# Designing a minibinder against a HigA family antitoxin

The binder covers a largely helical surface of a HigA family addiction module antitoxin from Cytophagales, where aliphatic and aromatic side chains lie beside polar ones. The 94-residue minibinder meets it through helices 1 and 4.

Target sequence: MTVSEVATGLGMTRKTLSAIINGKQSVTPEMAICLGAAFANTTPEFWLTVQENYDLAQARRNVDVSTIKVFWSPIGLSSQHTI

Starting binder: SSEDLSEEEKKRKEKIAKRLAKKALKNAKKEKGISKKALDKAYNKVMSAFRKSYSAEAFLNGLRSVLVSFFPDSPEIRQHIYSRANIAANIELN

Computed backbone of the complex, before any changes:
């Protein structure tokens, strides 16, 4: 198959699929749903997690938190706690 | 299948695999300074792995090994590059 044929099957342009493949464009939630449907044994959550982990790693290279003051701890809000 | 590929089919897949390997390694170079010598060695490793069966699976196994070598402590970088290469390989090398 060609990239163009697969892009049509995913409901996106060849330019968009090519940009994702080449790392020039991020995977959005809409794209992650399409990729999860098209690639057996993958899920939208998988594609979003790959994107999130990479984005966070890149952001940590550019963000300095050493001068950010801790003001307070929100009641009931943490990565381990949901309402 | 396990059927032998024609020499024409091997040549066609060879061209595709070369392009995909160069693209994946270009993406790796964007993440850190990698010498031309190290990139050339990695390219040869990916192509050697690919030629074991002329398949997307063989290509991706070789690429995974190279990515672990370049980014031993950065699974997020490895998975970013690998997942995109996986899309391309499944489209063009299957």
């Amino acid at each position: 198959m060609t990239v163009s044929e697969v892009a049509t099957g995913l409901g996106m342009t060849r330019k968009t699929l090519s940009a994702i493949i080449n790392g020039k464009q991020s995977v959005t939630p809409e794209m992650a749903i399409c990729l999860g449907a098209a690639f057996a044994n993958t899920t939208p959550e998988f594609w979003l997690t790959v994107q999130e982990n990479y984005d966070l790693a890149q952001a940590r290279r550019n963000v300095d938190v050493s001068t950010i003051k801790v003001f307070w701890s929100p009641i009931g809000l943490s990565s381990q706690h949901t309402i | 299948s396990s059927e032998d590929l024609s020499e024409e089919e091997k040549k066609r897949k060879e061209k595709i695999a070369k392009r995909l390997a160069k693209k994946a390694l270009k993406n790796a170079k964007k993440e850190k300074g990698i010498s031309k010598k190290a990139l050339d060695k990695a390219y040869n490793k990916v192509m050697s792995a690919f030629r074991k069966s002329y398949s997307a699976e063989a290509f991706l196994n070789g690429l995974r090994s190279v990515l672990v070598s370049f980014f031993p402590d950065s699974p997020e970088i490895r998975q970013h590059i690998y997942s995109r290469a996986n899309i391309a390989a499944n489209i063009e090398l299957n």

All structures and outcomes here are computed predictions, untested by experiment. Each round mutates the incumbent, the best binder so far, and is compared with it.

## Round 1

Binder Asn27, in helix 1, grazes target Ile21 and Asn22, while Ile91, in helix 4, contacts Thr2, Val3 and Val6. What follows from mutating asparagine 27 to glutamine and isoleucine 91 to leucine?

Prediction: The pair is predicted to diminish binding. Gln27 hydrogen-bonds to the backbone of target Ile21 and Asn22, but Leu91 keeps only Val6. Lost packing may outweigh the new bonds, though neither mutation is tested alone.

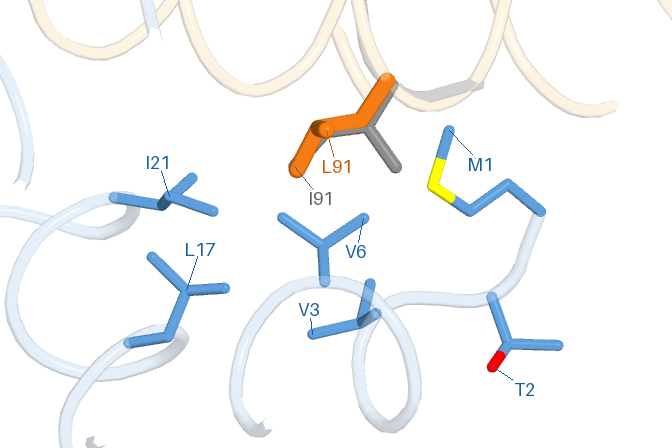
Isoleucine 91 (gray) to leucine (orange), with target residues in blue, including Thr2, Val3 and Val6. These views use one predicted model apiece and draw its polar contacts as dashes; the discussion ignores those that don't recur across predictions.

## Round 2

In helix 4, Arg84 touches target Ile21 and hydrogen-bonds to Gln51 and the Ile20 backbone. What does arginine 84 to lysine do?

Prediction: It is predicted to diminish binding. Lysine lies against Ile20 and Ile21 but makes neither hydrogen bond, probably lacking the reach of arginine's guanidinium group.

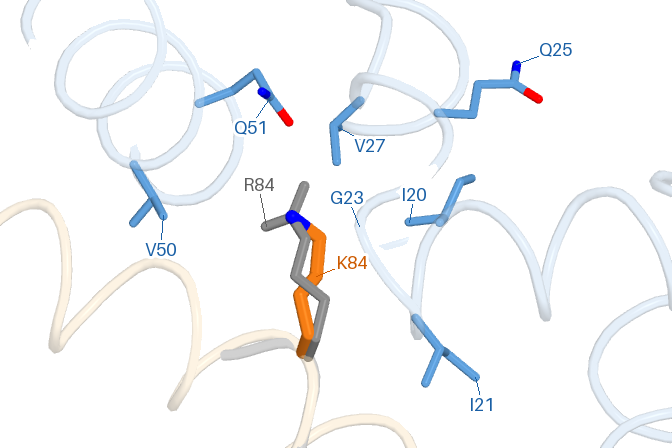
Arginine 84 to lysine, with target Ile20, Ile21 and Gln51.

## Round 3

Lys23, in helix 1, brushes target Asn22, and His80, in helix 4, rests on Tyr54. How do lysine 23 to asparagine and histidine 80 to tyrosine fare together?

Prediction: They are predicted to boost binding, and both enter the incumbent. Asn23 hydrogen-bonds to target Asn22, while the larger ring of Tyr80 spans Gly23, Val50 and Tyr54. Either could be responsible.

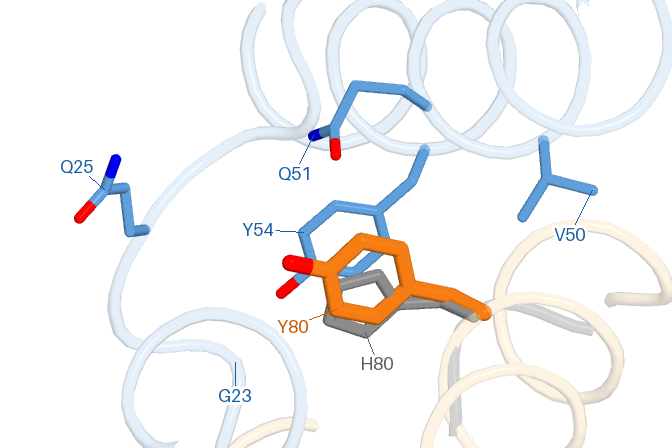
Histidine 80 to tyrosine, with target Gly23, Val50 and Tyr54.

## Round 4

Arg84 now engages target Ile21 and Gln51, and Glu92, in helix 4, touches Val3. What about arginine 84 to lysine with glutamate 92 to arginine?

Prediction: This combination is predicted to diminish binding sharply. Lys84 bonds to the Ile20 backbone instead of Gln51, and Arg92 finds no lasting partner. Both losses may contribute.

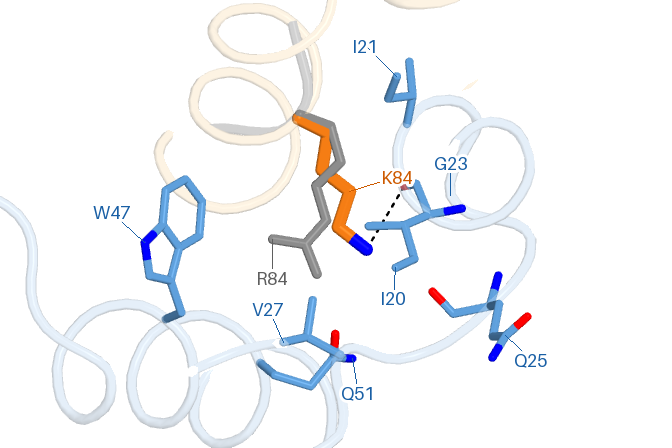
Arginine 84 to lysine, with target Ile20, Ile21 and Gln51.

## Round 5

With Arg84 still touching target Ile21 and bonded to Gln51, what does arginine 84 to lysine do alone?

Prediction: The mutation is predicted to diminish binding. Lysine bonds to the Ile20 backbone but again misses Gln51, suggesting that this partner matters. The steeper fall in round 4 probably involves Arg92.

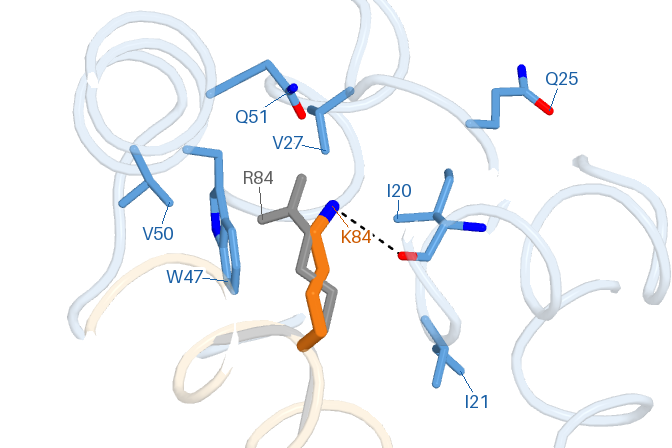
Arginine 84 to lysine, beside target Ile20, Ile21 and Gln51.

## Round 6

Gln79, in helix 4, leans on target Phe46 and Val50. What is the effect of glutamine 79 to glutamate?

Prediction: Predicted binding is essentially unchanged, so the incumbent stays. Glutamate only skims Val50, implying that glutamine's packing contributes little.

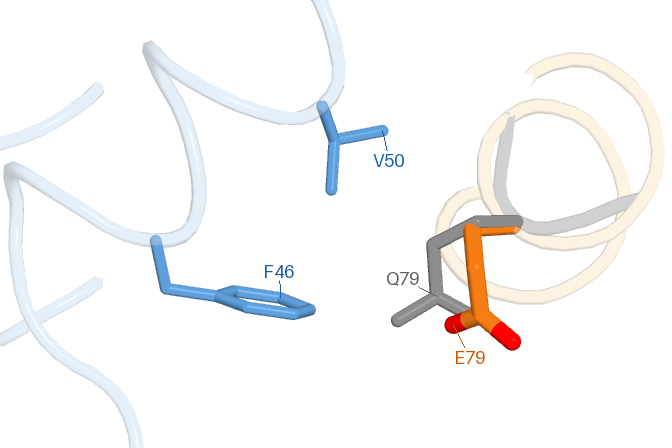
Glutamine 79 to glutamate, with target Phe46 and Val50.

## Round 7

At the same spot against target Phe46 and Val50, how does glutamine 79 to arginine compare?

Prediction: Binding is expected to hold steady, and Gln79 remains. Arginine also makes just glancing contact with Val50. Tolerance of either charge suggests a peripheral position.

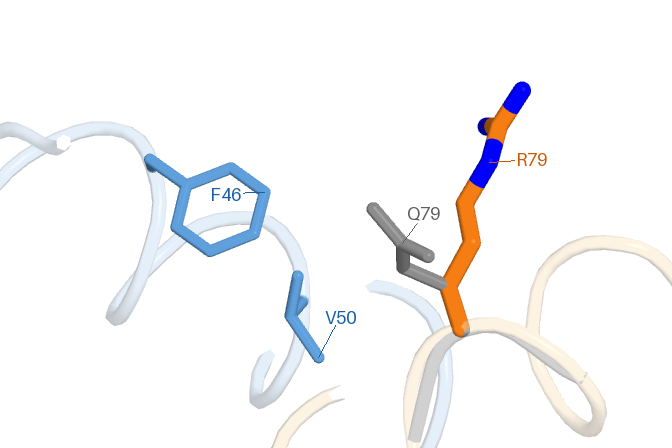
Glutamine 79 to arginine, with target Phe46 and Val50.

## Round 8

Ser83, in helix 4, sits against target Trp47. What comes of serine 83 to phenylalanine?

Prediction: The swap is predicted to diminish binding. The ring meets both Phe46 and Trp47, while binder Gln79 loses Phe46. Its bulk may crowd this spot.

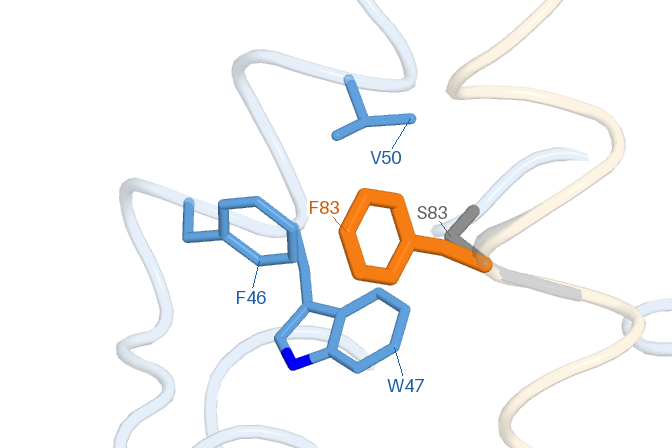
Serine 83 to phenylalanine, with target Phe46, Trp47 and Val50.

## Round 9

Asn27 lies in light contact with target Ile21 and Asn22. What happens with asparagine 27 to proline?

Prediction: Modelled binding stays about level, and asparagine is retained. Proline has no stable target contact, and binder Glu31 loses Tyr54. Proline often disturbs helices, yet these losses seem to cost little.

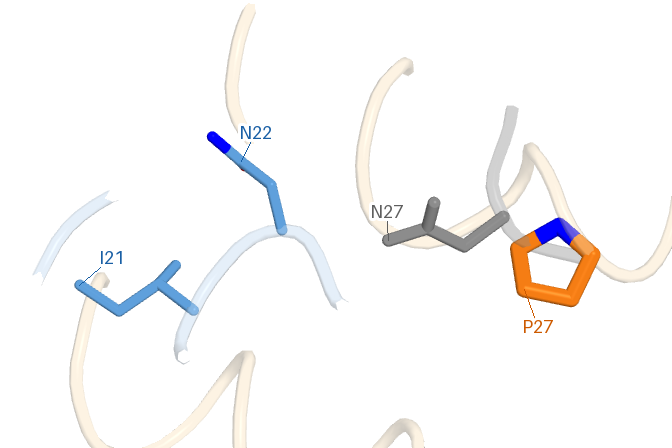
Asparagine 27 to proline, with target Ile21 and Asn22.

## Round 10

Tyr80 covers target Gly23, Val50 and Tyr54. How does the design respond to tyrosine 80 to arginine?

Prediction: The mutation is predicted to diminish binding greatly. The binder adopts a different pose, with Arg80 along Tyr54, hydrogen-bonded to Gln58 and the Ala57 backbone, and close to target Arg61. Losing the ring probably hurts, and the neighbouring positive charges may repel.

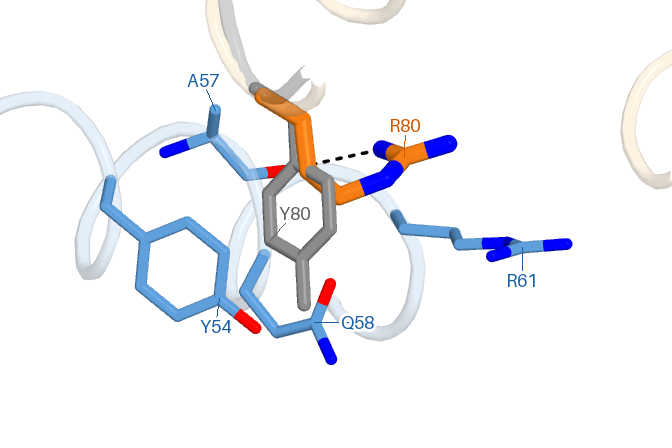
Tyrosine 80 to arginine, with the old binder laid onto the new pose beside target Tyr54, Ala57, Gln58 and Arg61.

## Round 11

Glu31, in helix 1, rests on target Tyr54, hydrogen-bonds to it and Gln58, and forms a salt bridge with Arg61. What does glutamate 31 to lysine bring?

Prediction: Reversing the charge is predicted to diminish binding. Lys31 keeps Tyr54 and bonds to Arg61 through its own backbone, but the Gln58 bond and salt bridge disappear. An acid likely suits this basic neighbour better.

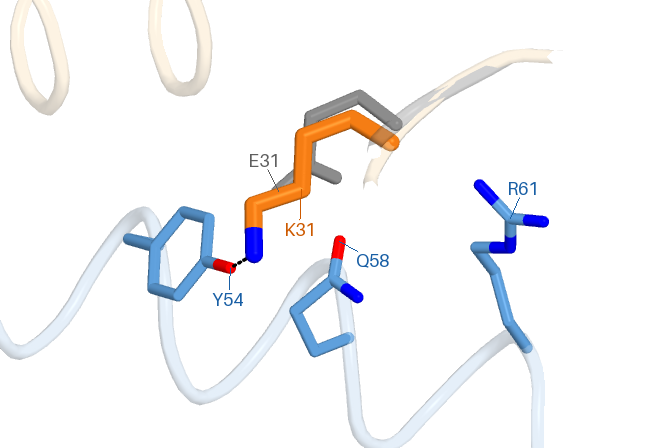
Glutamate 31 to lysine, with target Tyr54, Gln58 and Arg61.

## Round 12

Ile87, in helix 4, nestles among target Ile21, Phe39 and Trp47. Does isoleucine 87 to leucine make a difference?

Prediction: It is predicted to boost binding, and Leu87 is carried forward. Leucine keeps those partners and adds Leu35, while binder Ser83 gains Phe46 and Ile91 gains Phe39. Branching farther from the backbone apparently fits this hydrophobic pocket better.

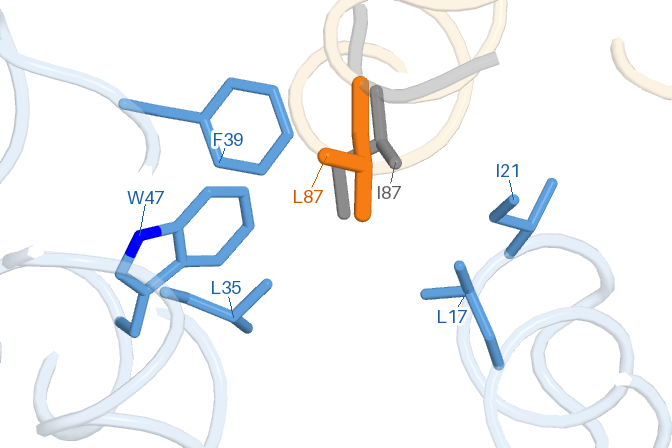
Isoleucine 87 to leucine, with target Ile21, Leu35, Phe39 and Trp47.

## Round 13

Ala88, in helix 4, presses on target Ile21. What results from alanine 88 to glycine?

Prediction: Removing the methyl group is predicted to boost binding, so Gly88 joins the incumbent. Glycine scarcely meets Ile21, and binder Tyr80 and Ile91 lose contact with target Gly23 and Met1, respectively. The contacts do not explain the gain.

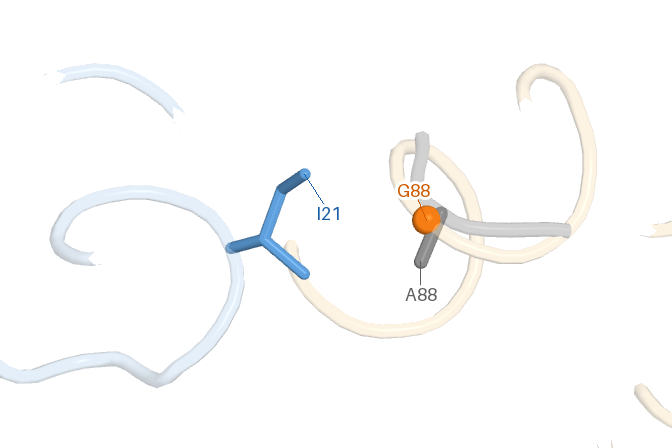
Alanine 88 to glycine, with target Ile21.

## Round 14

Tyr80 now lies on target Val50 and Tyr54. How does tyrosine 80 to arginine fare in this incumbent?

Prediction: Once more, it is predicted to diminish binding severely. Arginine touches Tyr54 and bonds to the Asn53 backbone, but leaves Val50. Both arginine variants abandon Val50, suggesting that a ring covering it is valuable.

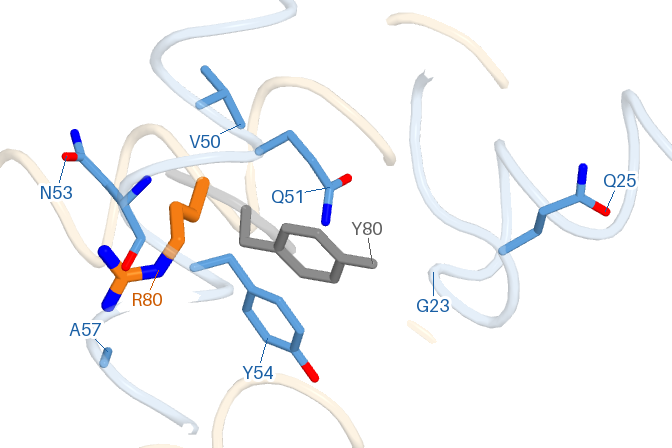
Tyrosine 80 to arginine, with target Val50, Asn53 and Tyr54.

## Round 15

In helix 4, Glu76 contacts target Asn53 and Ala57, and Ser83 contacts Phe46 and Trp47. What do glutamate 76 to valine and serine 83 to alanine do?

Prediction: Together they are predicted to diminish binding. Val76 trades Ala57 for Tyr54, while Ala83 keeps serine's partners. Both remove polar groups, but their effects cannot be separated.

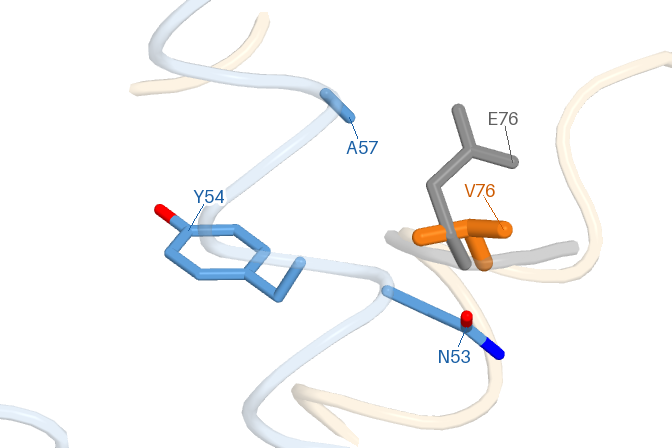
Glutamate 76 to valine, with target Asn53, Tyr54 and Ala57.

## Round 16

Leu87 occupies the pocket of target Ile21, Leu35, Phe39 and Trp47. What follows from leucine 87 to alanine?

Prediction: Shortening the side chain is predicted to diminish binding. Alanine reaches only Phe39, presumably leaving the pocket underfilled.

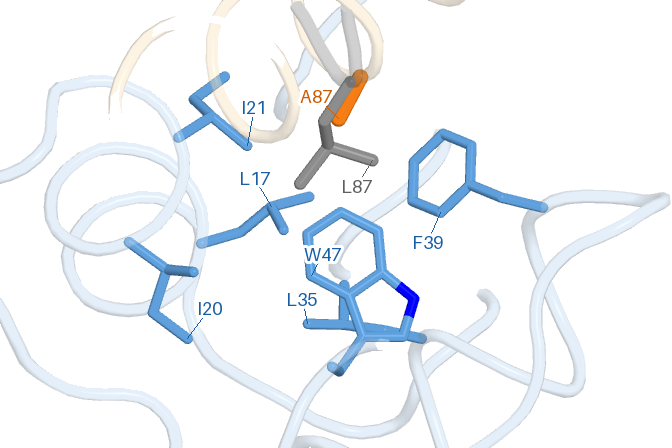
Leucine 87 to alanine, with target Ile21, Leu35, Phe39 and Trp47.

## Round 17

Among the same target residues, Ile21, Leu35, Phe39 and Trp47, what about leucine 87 to phenylalanine?

Prediction: This is predicted to diminish binding substantially. The ring keeps all of leucine's partners and adds Leu17, but is probably too large or rigid for the space. More contact need not mean a better fit.

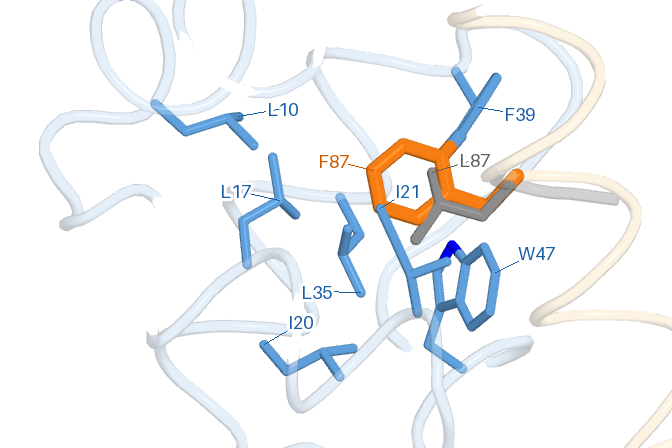
Leucine 87 to phenylalanine, with target Leu17, Ile21, Leu35, Phe39 and Trp47.

## Round 18

Ser83 adjoins target Phe46 and Trp47. What is the outcome of serine 83 to valine?

Prediction: Valine is predicted to diminish binding. It adds target Val50, which binder Tyr80 then loses. As with phenylalanine, extra bulk here may displace a neighbour.

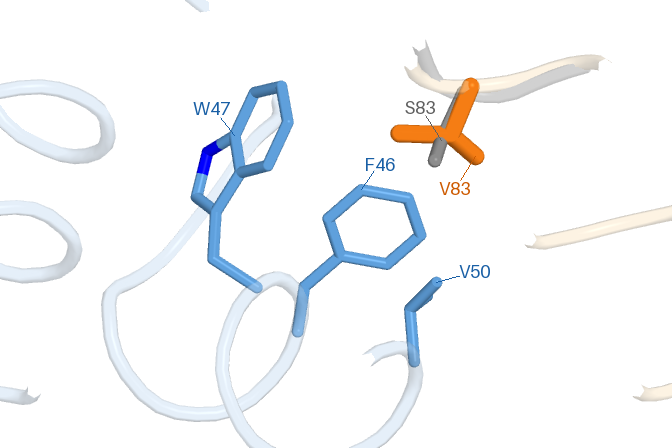
Serine 83 to valine, with target Phe46, Trp47 and Val50.

## Round 19

Glu76 rests against target Asn53 and Ala57. How does glutamate 76 to leucine fare?

Prediction: The change is predicted to diminish binding. Leucine retains only Asn53. Like valine, it loses Ala57, so this partly polar site may prefer a long, polar side chain.

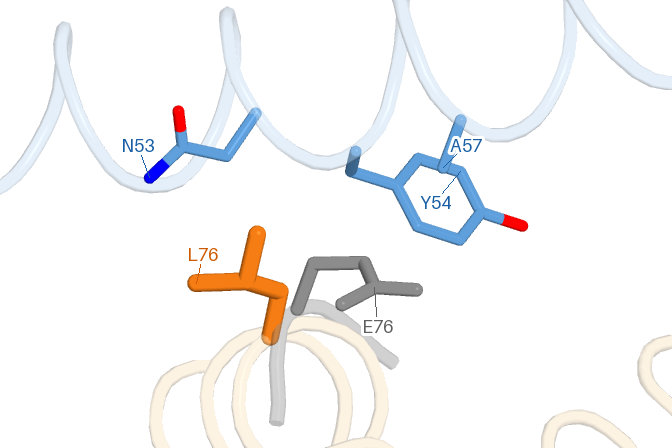
Glutamate 76 to leucine, with target Asn53, Tyr54 and Ala57.

## The final design

The best design is the incumbent from round 13, carrying Asn23, Tyr80, Leu87 and Gly88. It is predicted to bind far better than the start, with a confidently modelled interface.

Final binder: SSEDLSEEEKKRKEKIAKRLAKNALKNAKKEKGISKKALDKAYNKVMSAFRKSYSAEAFLNGLRSVLVSFFPDSPEIRQYIYSRANLGANIELN

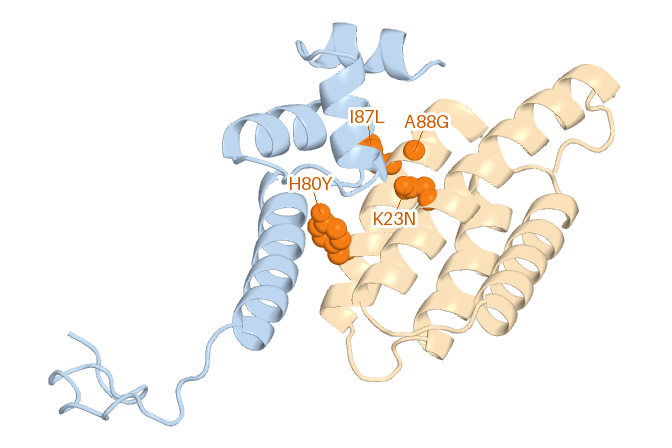
The whole final complex, with the target pale blue, the binder pale orange and side chains that differ from the start as orange spheres.

## What this target wants

The predictions favor an interface carried by binder positions 80, 84 and 87 in helix 4. They call for tyrosine at 80 across target Val50 and Tyr54, arginine at 84 reaching Gln51, and leucine at 87 among Ile21, Leu35, Phe39 and Trp47. In support, they favor glutamate at 31 beside target Arg61, glutamate at 76, a small serine at 83 and, for unclear reasons, glycine at 88. Evidence for Asn23, Ile91 and Glu92 comes only from paired mutations, while positions 27 and 79 appear tolerant.

The predictions argue against arginine at 80, lysine at 31 or 84, bulk at 83, hydrophobic replacements at 76, and either underfilling or overfilling the pocket at 87.